Designing a minibinder against a HicB-like antitoxin

The starting design is an 85-residue minibinder set against the HicB-like antitoxin of toxin-antitoxin system domain-containing protein from the Terrabacteria group. All structures and binding outcomes here are computed, and none has been measured.

Target sequence: MEEADRKPLNYYLGLEYPFVVVAHPDGDYVISFPDLPGCMTQVESLAEVGPMAEEARNLWIETAYDHGIAIPPPSYPEEYSGKFNLRLPRSLHRSLAESAERNGVSLNQYVVMLLSRGDVQARMEHQMDRLEDKIDAIHERFPYHVTGVPTSS

Starting binder sequence: ERKAHPDLQQFPGEPLEEDDSEDTFTVKAKSADDIIERAKEKAKKVFGEENYKKALRKIDRFEKYLKNIDDSDDQVFILKIRLRN

Predicted starting complex, target first:
Amino acid sequence: MEEADRKPLNYYLGLEYPFVVVAHPDGDYVISFPDLPGCMTQVESLAEVGPMAEEARNLWIETAYDHGIAIPPPSYPEEYSGKFNLRLPRSLHRSLAESAERNGVSLNQYVVMLLSRGDVQARMEHQMDRLEDKIDAIHERFPYHVTGVPTSS
Amino acid sequence: ERKAHPDLQQFPGEPLEEDDSEDTFTVKAKSADDIIERAKEKAKKVFGEENYKKALRKIDRFEKYLKNIDDSDDQVFILKIRLRN
């Protein structure tokens, strides 16, 4: 049942999973996958790190797939699904639901609208900060370019 | 049940053990304790005395890496160890 709803094996084998290499003084290189718990391997040669990491990763994914065990996404997902879990205080949840009804939209649509507005605002503020940084850098390079006295900060 | 914990047959281990060689072995398990135990037993079967001690040192090192892993149901543990000839 769960296996029928999963993507094909090749989809998971194609995902990019970061791995960590730790070099030990005795010449061992230990490889682990932060996103694939329990997927570990070890080599005694730096040249073998890449091939062995790939083999261990593929084996973990194949084993999980064959046994119906969930395969977690990498830390840097290949795509964004547009879904995530949001937990709210009960009072805020009610307030949003009531506001959505007053506006004739679903709760989900209303929340998406608010998030989109807030994200645009934050990005605009970030762009203004970057512009201010560039203006400050210009004034620092050209100290005699003063456009009046009072308040340039 | 279909989601039964088939701890029994899901990891017979034998297919992956077919990839073992004199200097490389692989074990699979569903828990951190099991993977360490299986790795030690496999190394004892596969290697002579000198290589067994070398493998034990590497397996003991992995135990430190595994102690922080959340031990939930339906986990996969893969440990692949290469001994240099």
């Amino acid at each position: 049942m769960e296996e029928a709803d999963r993507k094909p094996l090749n989809y998971y084998l194609g995902l990019e999973y970061p791995f960590v290499v730790v070099a030990h003084p005795d010449g061992d290189y230990v490889i682990s996958f932060p996103d694939l718990p329990g997927c570990m391997t070890q080599v005694e040669s730096l040249a073998e790190v890449g091939p062995m990491a790939e083999e261990a990763r593929n084996l973990w994914i194949e084993t999980a797939y064959d046994h119906g065990i969930a395969i977690p996404p990498p830390s840097y997902p290949e795509e964004y699904s547009g879904k995530f879990n949001l937990r709210l205080p009960r009072s805020l949840h009610r307030s949003l639901a009531e506001s959505a009804e007053r506006n004739g939209v679903s709760l989900n649509q209303y929340v998406v609208m608010l998030l989109s507005r807030g994200d645009v605002q934050a990005r605009m503020e970030h762009q203004m900060d970057r512009l201010e940084d560039k203006i400050d850098a210009i004034h620092e390079r050209f100290p005699y370019h003063v456009t009046g006295v009072p308040t340039s900060s | 049940e279909r989601k039964a914990h088939p701890d029994l047959q899901q990891f017979p281990g034998e297919p992956l053990e077919e990839d073992d060689s004199e200097d490389t072995f692989t074990v699979k398990a569903k828990s951190a304790d099991d993977i360490i135990e299986r790795a030690k037993e496999k190394a004892k079967k596969v290697f002579g005395e000198e290589n067994y001690k070398k493998a034990l040192r590497k397996i003991d090192r992995f135990e430190k890496y595994l102690k922080n892993i959340d031990d939930s149901d339906d986990q996969v543990f893969i440990l692949k160890i290469r001994l240099r000839n």

The binder's second strand pairs with the target's backbone from G38 to Q42, with neighboring side chains reaching a target helix around W60. Its second helix lies across the target's sheet, placing aromatic rings near target M40 and positive charges near target D26, D28 and E44. Each mutant is compared with the reference, the best design so far, and every substitution is in the binder.

The first mutant carries L16A and R57F. L16 has no stable target contact, while R57 forms a salt bridge with target D26. Put simply, the pair is predicted to make the binder stick far less tightly. No reliable bound arrangement emerges. Phenylalanine cannot replace the charge pairing, though shortening L16 might also disturb the binder's fold.

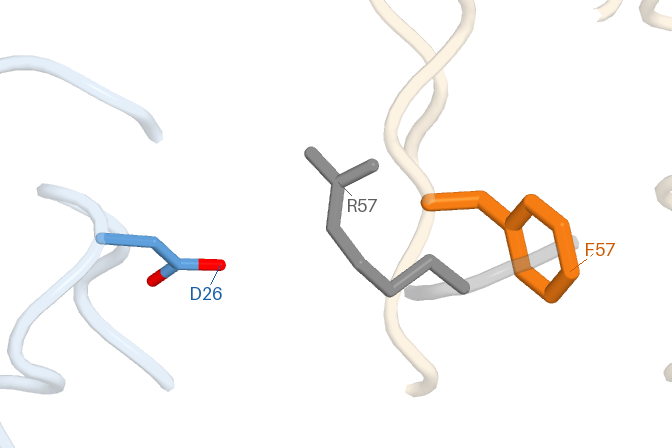
R57F beside target D26, overlaid on the earlier design's pose, with the old side chain gray, the new one orange and the target blue. Each close-up shows one of several predicted models, with close polar atoms joined by dashes; only those that persist from model to model count as bonds in the text.

R57H, K58N and R61Y alter the second helix, whose original residues form salt bridges with target D26, D28 and E44. Computationally, this mutant binds very unfavorably compared with the reference. Its placement is uncertain, plausibly because so much positive charge has been withdrawn from an acidic patch.

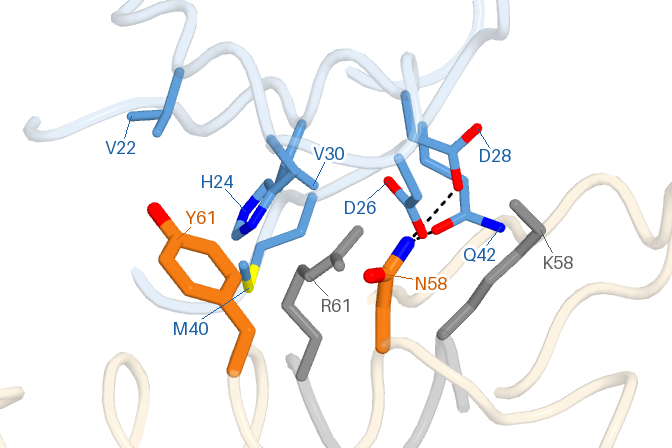
R61Y and K58N with target H24, D26, D28 and Q42.

Next come D23N, in a loop without steady target contact, and I78L, where isoleucine pairs with the backbone of target G38 and M40 and rests against target L59 and W60. The change is predicted to help binding, and this mutant becomes the reference. L78 keeps those contacts and also reaches target A56. Leucine branches farther from the backbone and may fill this hydrophobic site better, although D23N could contribute.

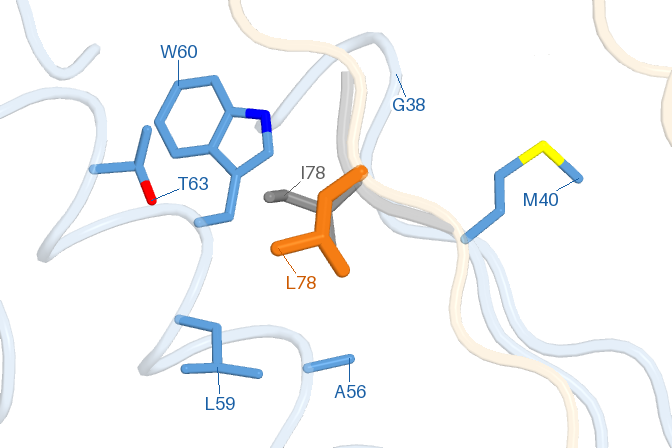
I78L among target G38, M40, A56, L59 and W60.

K28Y replaces a lysine lying against target T63, and I81R an isoleucine that only grazes target Q42. Given these substitutions, the mutant is expected to fall far short of the reference. It cannot be placed with confidence. The modest original contacts do not explain this, but a charge at 81 may unsettle the pairing strand.

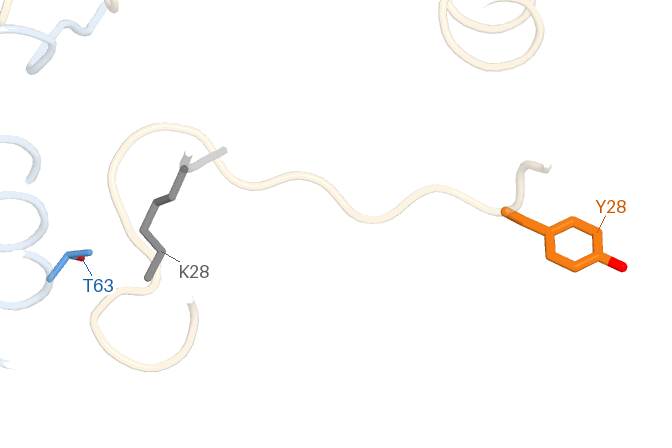
K28Y beside target T63, overlaid on the earlier design's pose.

K28L revisits the lysine against target T63, joined by Q9S and K54R at positions with no lasting target contact. Relative to the reference, the set seems to leave predicted complex formation about the same, and it is not kept. L28 still meets target T63, suggesting that this contact needs no charge. R54 gains a salt bridge with target E44, without evident net benefit.

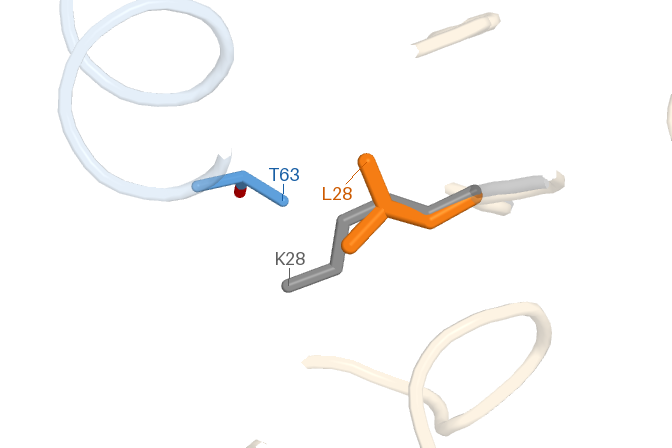
K28L beside target T63.

The next mutant combines A4V, V46K, D74N and V76I. Only V76 has steady target contacts, with W60, T63, A64 and I69. Put simply, the combination is predicted to make the binder stick more tightly, and all four substitutions enter the reference. N74 now lies against target P37 and hydrogen-bonds to its backbone, while I76 fills the same hydrophobic patch but loses a backbone hydrogen bond to target W60. The new amide and the extra carbon are both plausible contributors.

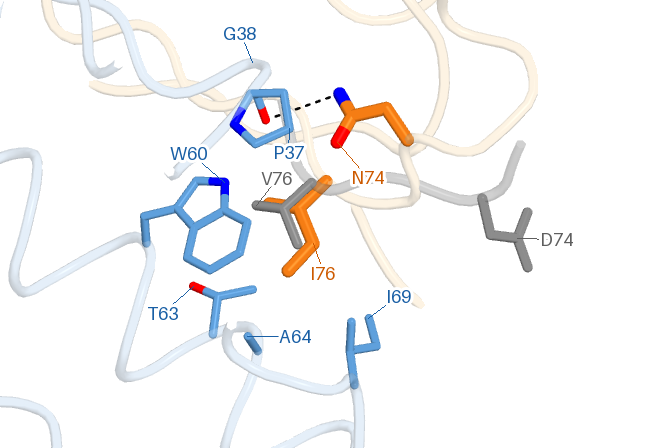
V76I and D74N with target P37, W60, T63, A64 and I69, the old binder overlaid on the new pose.

Q9S returns, still outside the interface, with K58R. K58 forms salt bridges with target D28 and E44 and touches target Q42. Computationally, the mutant binds unfavorably compared with the reference. R58 adds a salt bridge to target D26, but binder N74 loses target P37. The bulkier arginine may shift the binder, so an extra charge pair need not be a gain.

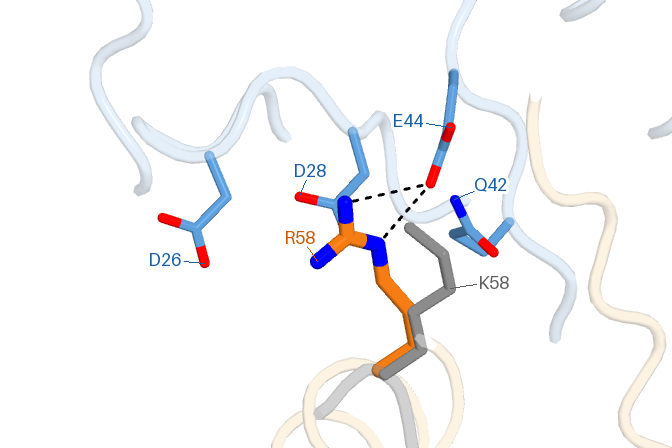
K58R with target D26, D28, Q42 and E44.

N74V, F77N, L83Y and R84Q span the pairing strand and its flanks. N74 hydrogen-bonds to target P37, F77 starts out against target G38, L83 brushes target E44, and R84 hydrogen-bonds to that glutamate. The change is predicted to hurt binding badly. No dependable pose is found. Valine lacks the hydrogen-bonding amide and asparagine suits a strand poorly, but the causes cannot be separated.

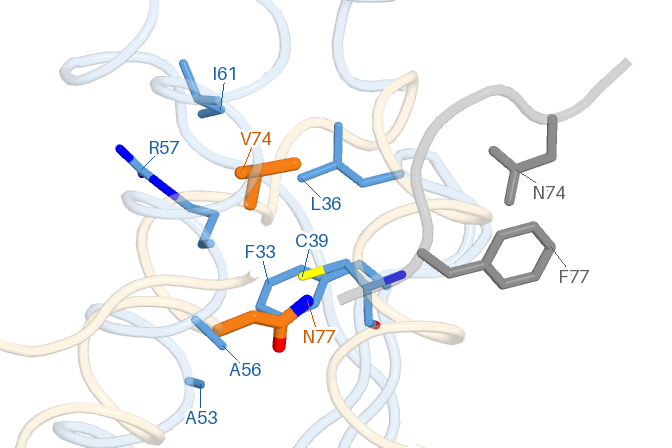
N74V and F77N overlaid on the earlier design's pose, with target F33, L36, C39, A53, A56, R57 and I61.

K67N alters a residue with no steady target contact, while I76V and L78F alter the hydrophobic pair flanking target W60. Given these substitutions, the mutant is expected to fall well below the reference. Its docking is unresolved. A rigid ring at 78 may be too large for the space beside target A56 and L59.

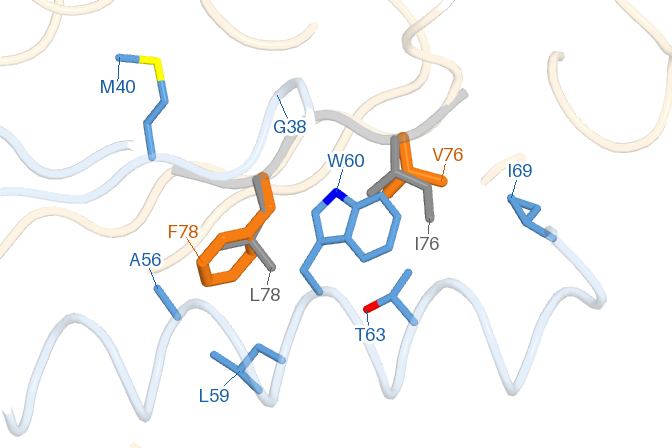
L78F and I76V overlaid on the earlier design's pose, with target A56, L59, W60, T63 and I69.

Q10K and R38Y, neither at a steady contact, accompany I76V beside target W60 and L79I, where leucine rests on target M40. Relative to the reference, they seem to strongly disfavor complex formation in the prediction. No convincing complex forms. Valine at 76 is compatible with docking in earlier designs, so the altered branching at 79 or an effect on the fold is more suspect.

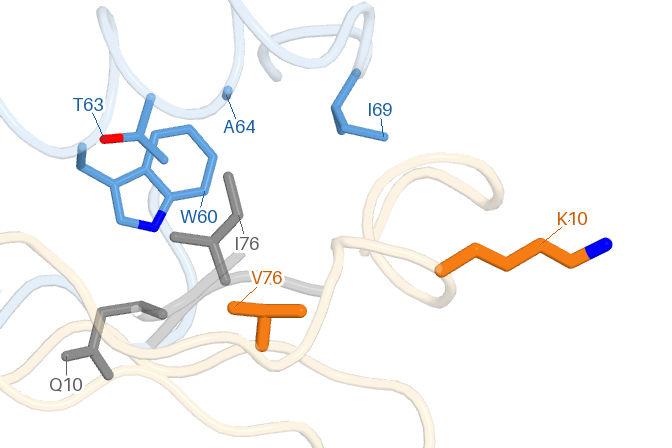
I76V and Q10K with target W60, T63, A64 and I69.

F11N, L78M, L79E and R84E all alter contacts: F11 with target T63 and H67, L78 with the pocket by target W60, L79 with target M40, and R84 with target E44. Put simply, they are predicted to make the binder stick much less tightly. The pose is uncertain. Likely liabilities include lost hydrophobic cover and new negative charges beside target M40 and E44.

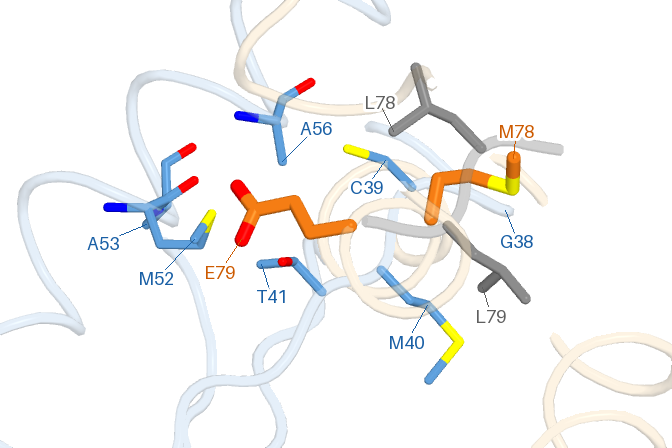
L78M and L79E overlaid on the earlier design's pose, with target G38, M40, T41, M52 and A56.

I76V and L78I restore the starting residues around target W60. With them come E14K, at a glancing contact with target H67, and R61K, where arginine bridges target D26 and D28. Computationally, this mutant binds less favorably than the reference. K61 keeps the salt bridges, but V76 misses target I69, I78 misses target A56, and binder N74 leaves target P37. Looser packing is a reasonable explanation, though no substitution is isolated.

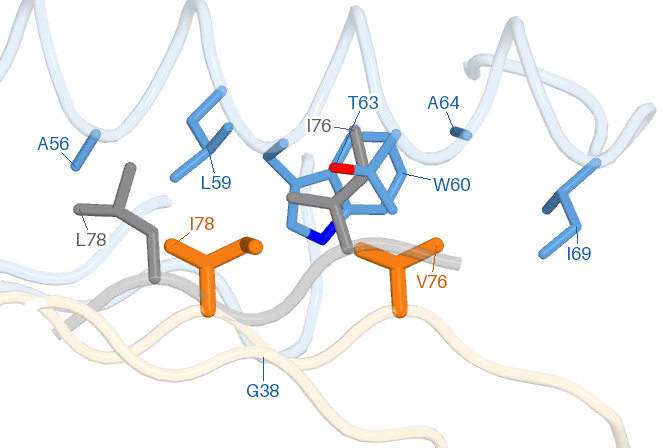
L78I and I76V with target A56, L59, W60, A64 and I69, the old binder overlaid on the new pose.

I76L changes the isoleucine against target W60, T63, A64 and I69, and R84F the arginine hydrogen-bonded to target E44. The change is predicted to be roughly neutral for binding, and the reference stays. L76 gives up target I69 but gains a backbone hydrogen bond to target W60, and F84 only skims target E44. Position 76 apparently accepts either shape, and the contacts at 84 look dispensable.

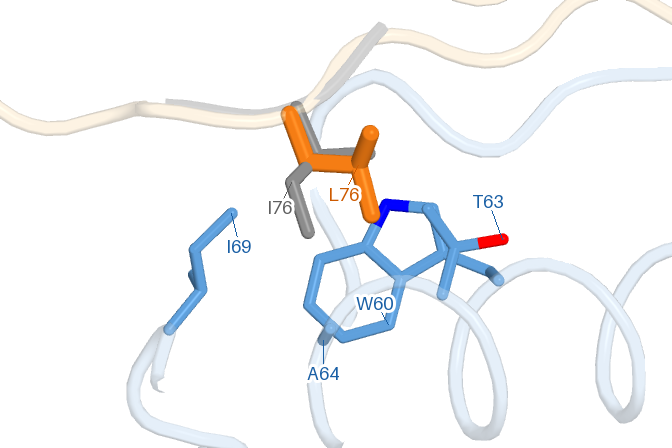
I76L with target W60, T63, A64 and I69.

E14L and I81V alter marginal contacts, while L66K and I76E replace hydrophobic residues facing target M40 and W60, respectively. Given this set, the mutant is expected to trail the reference by a wide margin. No trustworthy placement results. Burying charges against nonpolar surfaces is costly, which probably matters at 66, 76 or both.

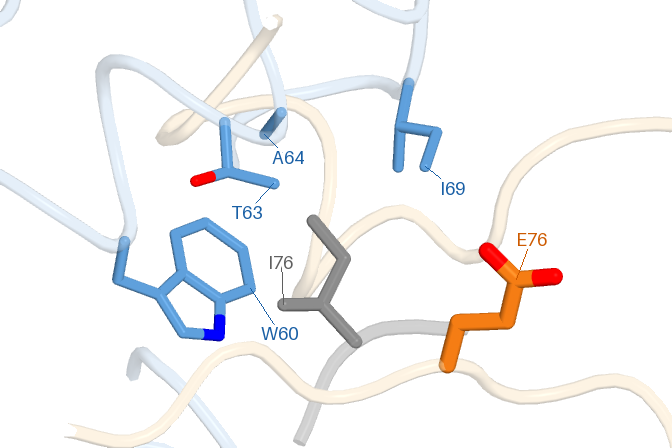
I76E overlaid on the earlier design's pose, with target W60, T63, A64 and I69.

E1M and K54R, at positions without stable target contact, join F62Y, whose phenylalanine lies over target M40, T41 and Q42. Relative to the reference, they seem to favor complex formation in the prediction, and all three are carried forward. Y62 hydrogen-bonds to the backbone of target G38 while still covering target M40. Binder Y65 leaves target H24 and also bonds to target G38, and R54 pairs with target E44. Since K54R appears earlier in a neutral mutant, the new hydroxyl is the likelier cause, though it is not tested alone.

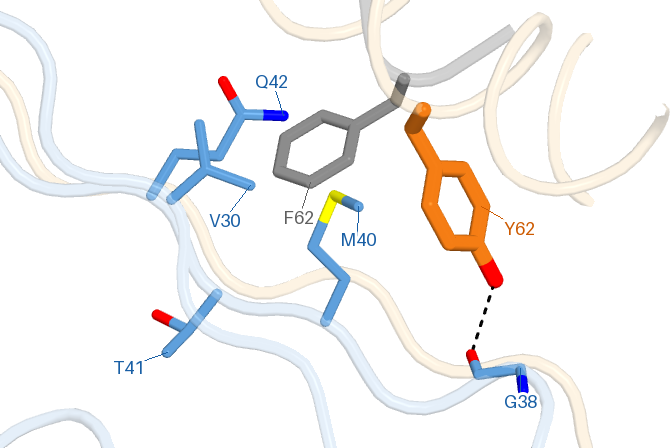
F62Y with target V30, G38, M40, T41 and Q42.

Q10L changes a loop residue outside the interface, and Y62W the tyrosine against target G38 and M40. Put simply, the pair is predicted to make the binder stick far less tightly. The model settles on no clear pose. Tryptophan lacks the hydroxyl, but so does the tolerated phenylalanine, making excess bulk the more likely problem.

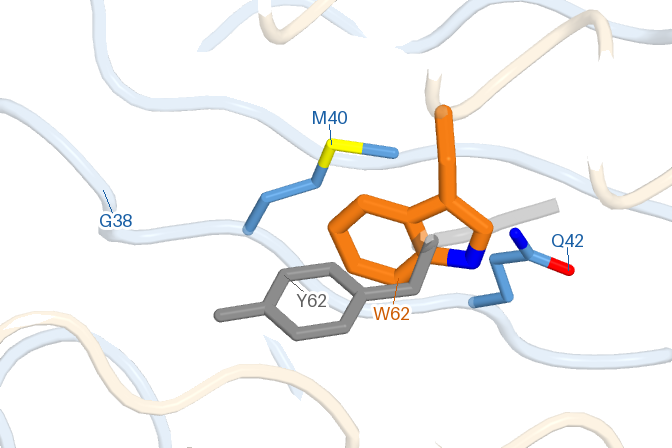
Y62W with target G38, M40 and Q42.

Y65F removes a hydroxyl from the ring hydrogen-bonded to target G38. K80Q replaces a lysine that pairs with the backbone of target M40 and Q42, runs along target M52 and forms a salt bridge with target E55. Computationally, the mutant binds much less favorably than the reference. Q80 retains only a hydrogen bond to target T41, F65 moves toward target V22 and V30, and binder Y62 loses its bond to target G38. Both the strand and the helix appear to slip.

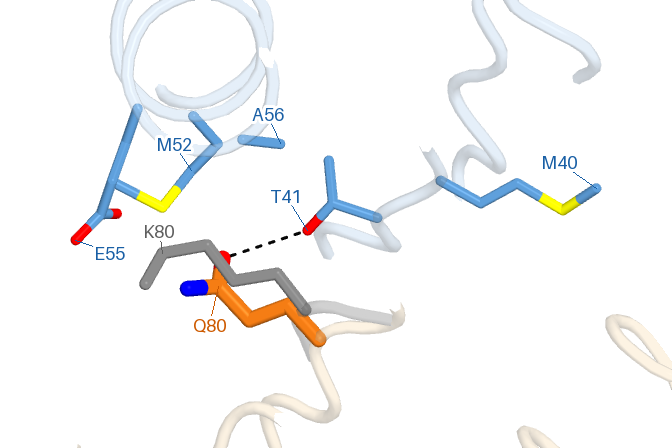
K80Q with target M40, T41, M52, E55 and A56.

L16V and D70P, neither at a steady contact, come with K58R and Y65A. K58 bridges target D28 and E44, and Y65 covers target S32, G38 and M40. The change is predicted to hurt binding severely. A65 scarcely reaches target M40. R58 again adds target D26, and binder N74 again loses its hydrogen bond to target P37. Removing the ring probably compounds the cost of arginine, and proline may strain the loop.

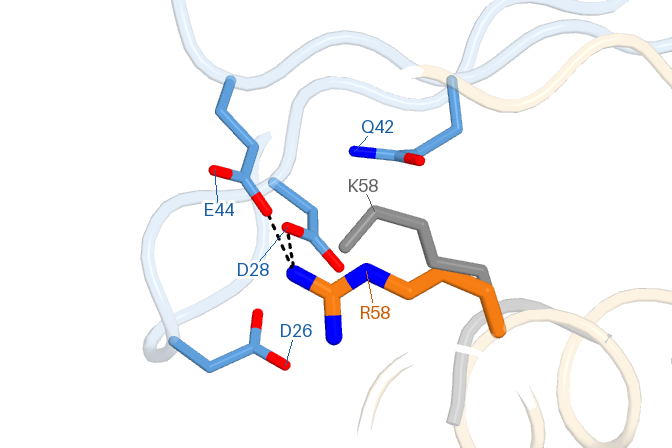
K58R with target D26, D28, Q42 and E44.

E17M, at a position lacking steady contact, is combined with Y62M, at the tyrosine bonded to target G38, and Q75F, beside target I69. Given these substitutions, the mutant is expected to fall far short of the reference. M62 lies over target V30, M40, T41 and Q42 without that hydrogen bond, and binder Y65 swings back to target H24. F75 keeps its contact, and M17 grazes target L59. Position 62 may need a ring of moderate size, though the other substitutions could share the blame.

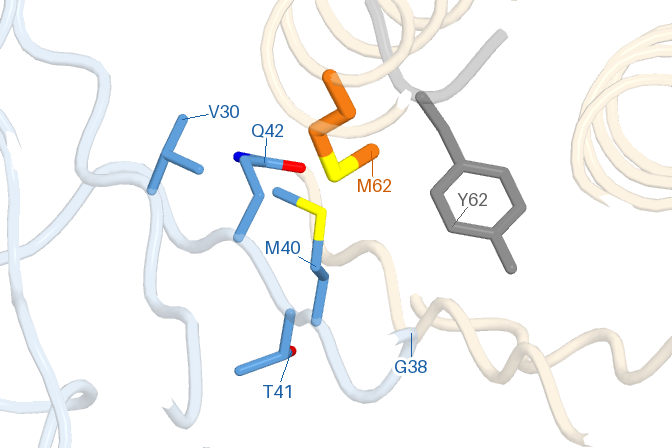
Y62M with target V30, G38, M40, T41 and Q42.

The best design overall carries E1M, A4V, D23N, V46K, K54R, F62Y, D74N, V76I and I78L. It is predicted to bind far better than the start, with a confidently modelled interface.

Final binder sequence: MRKVHPDLQQFPGEPLEEDDSENTFTVKAKSADDIIERAKEKAKKKFGEENYKRALRKIDRYEKYLKNIDDSDNQIFLLKIRLRN

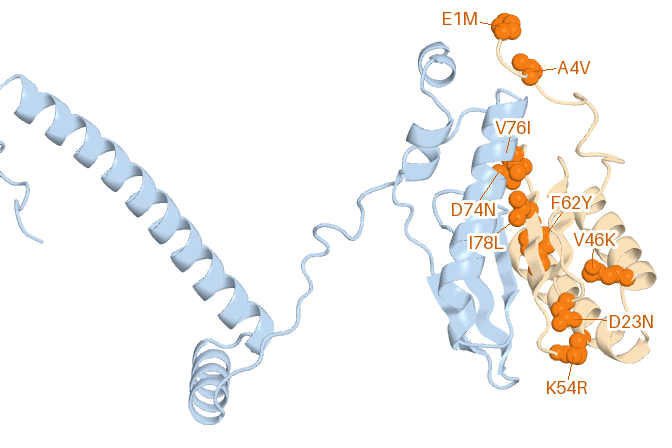
The final complex, with the target pale blue, the binder pale orange and side chains that differ from the start as orange spheres.

The predictions favor a binder that pairs its strand with the target's G38 to Q42 edge and supports it with well-fitted side chains. On the binder, that means leucine at 78 for target A56, L59 and W60, isoleucine or leucine at 76, and lysine at 80 for target M52 and E55. They also favor tyrosines at 62 and 65 covering target M40 and bonding to target G38, asparagine at 74 for target P37, and positive charge facing target D26, D28 and E44, with lysine preferred at 58.

Most substitutions come in groups, so these preferences remain inferences. The predictions argue against stripping positive charge from the second helix, putting charges at hydrophobic positions 66, 76 and 79, enlarging 62 or 78 with bulkier rings, and giving up the aromatic side chains over target M40.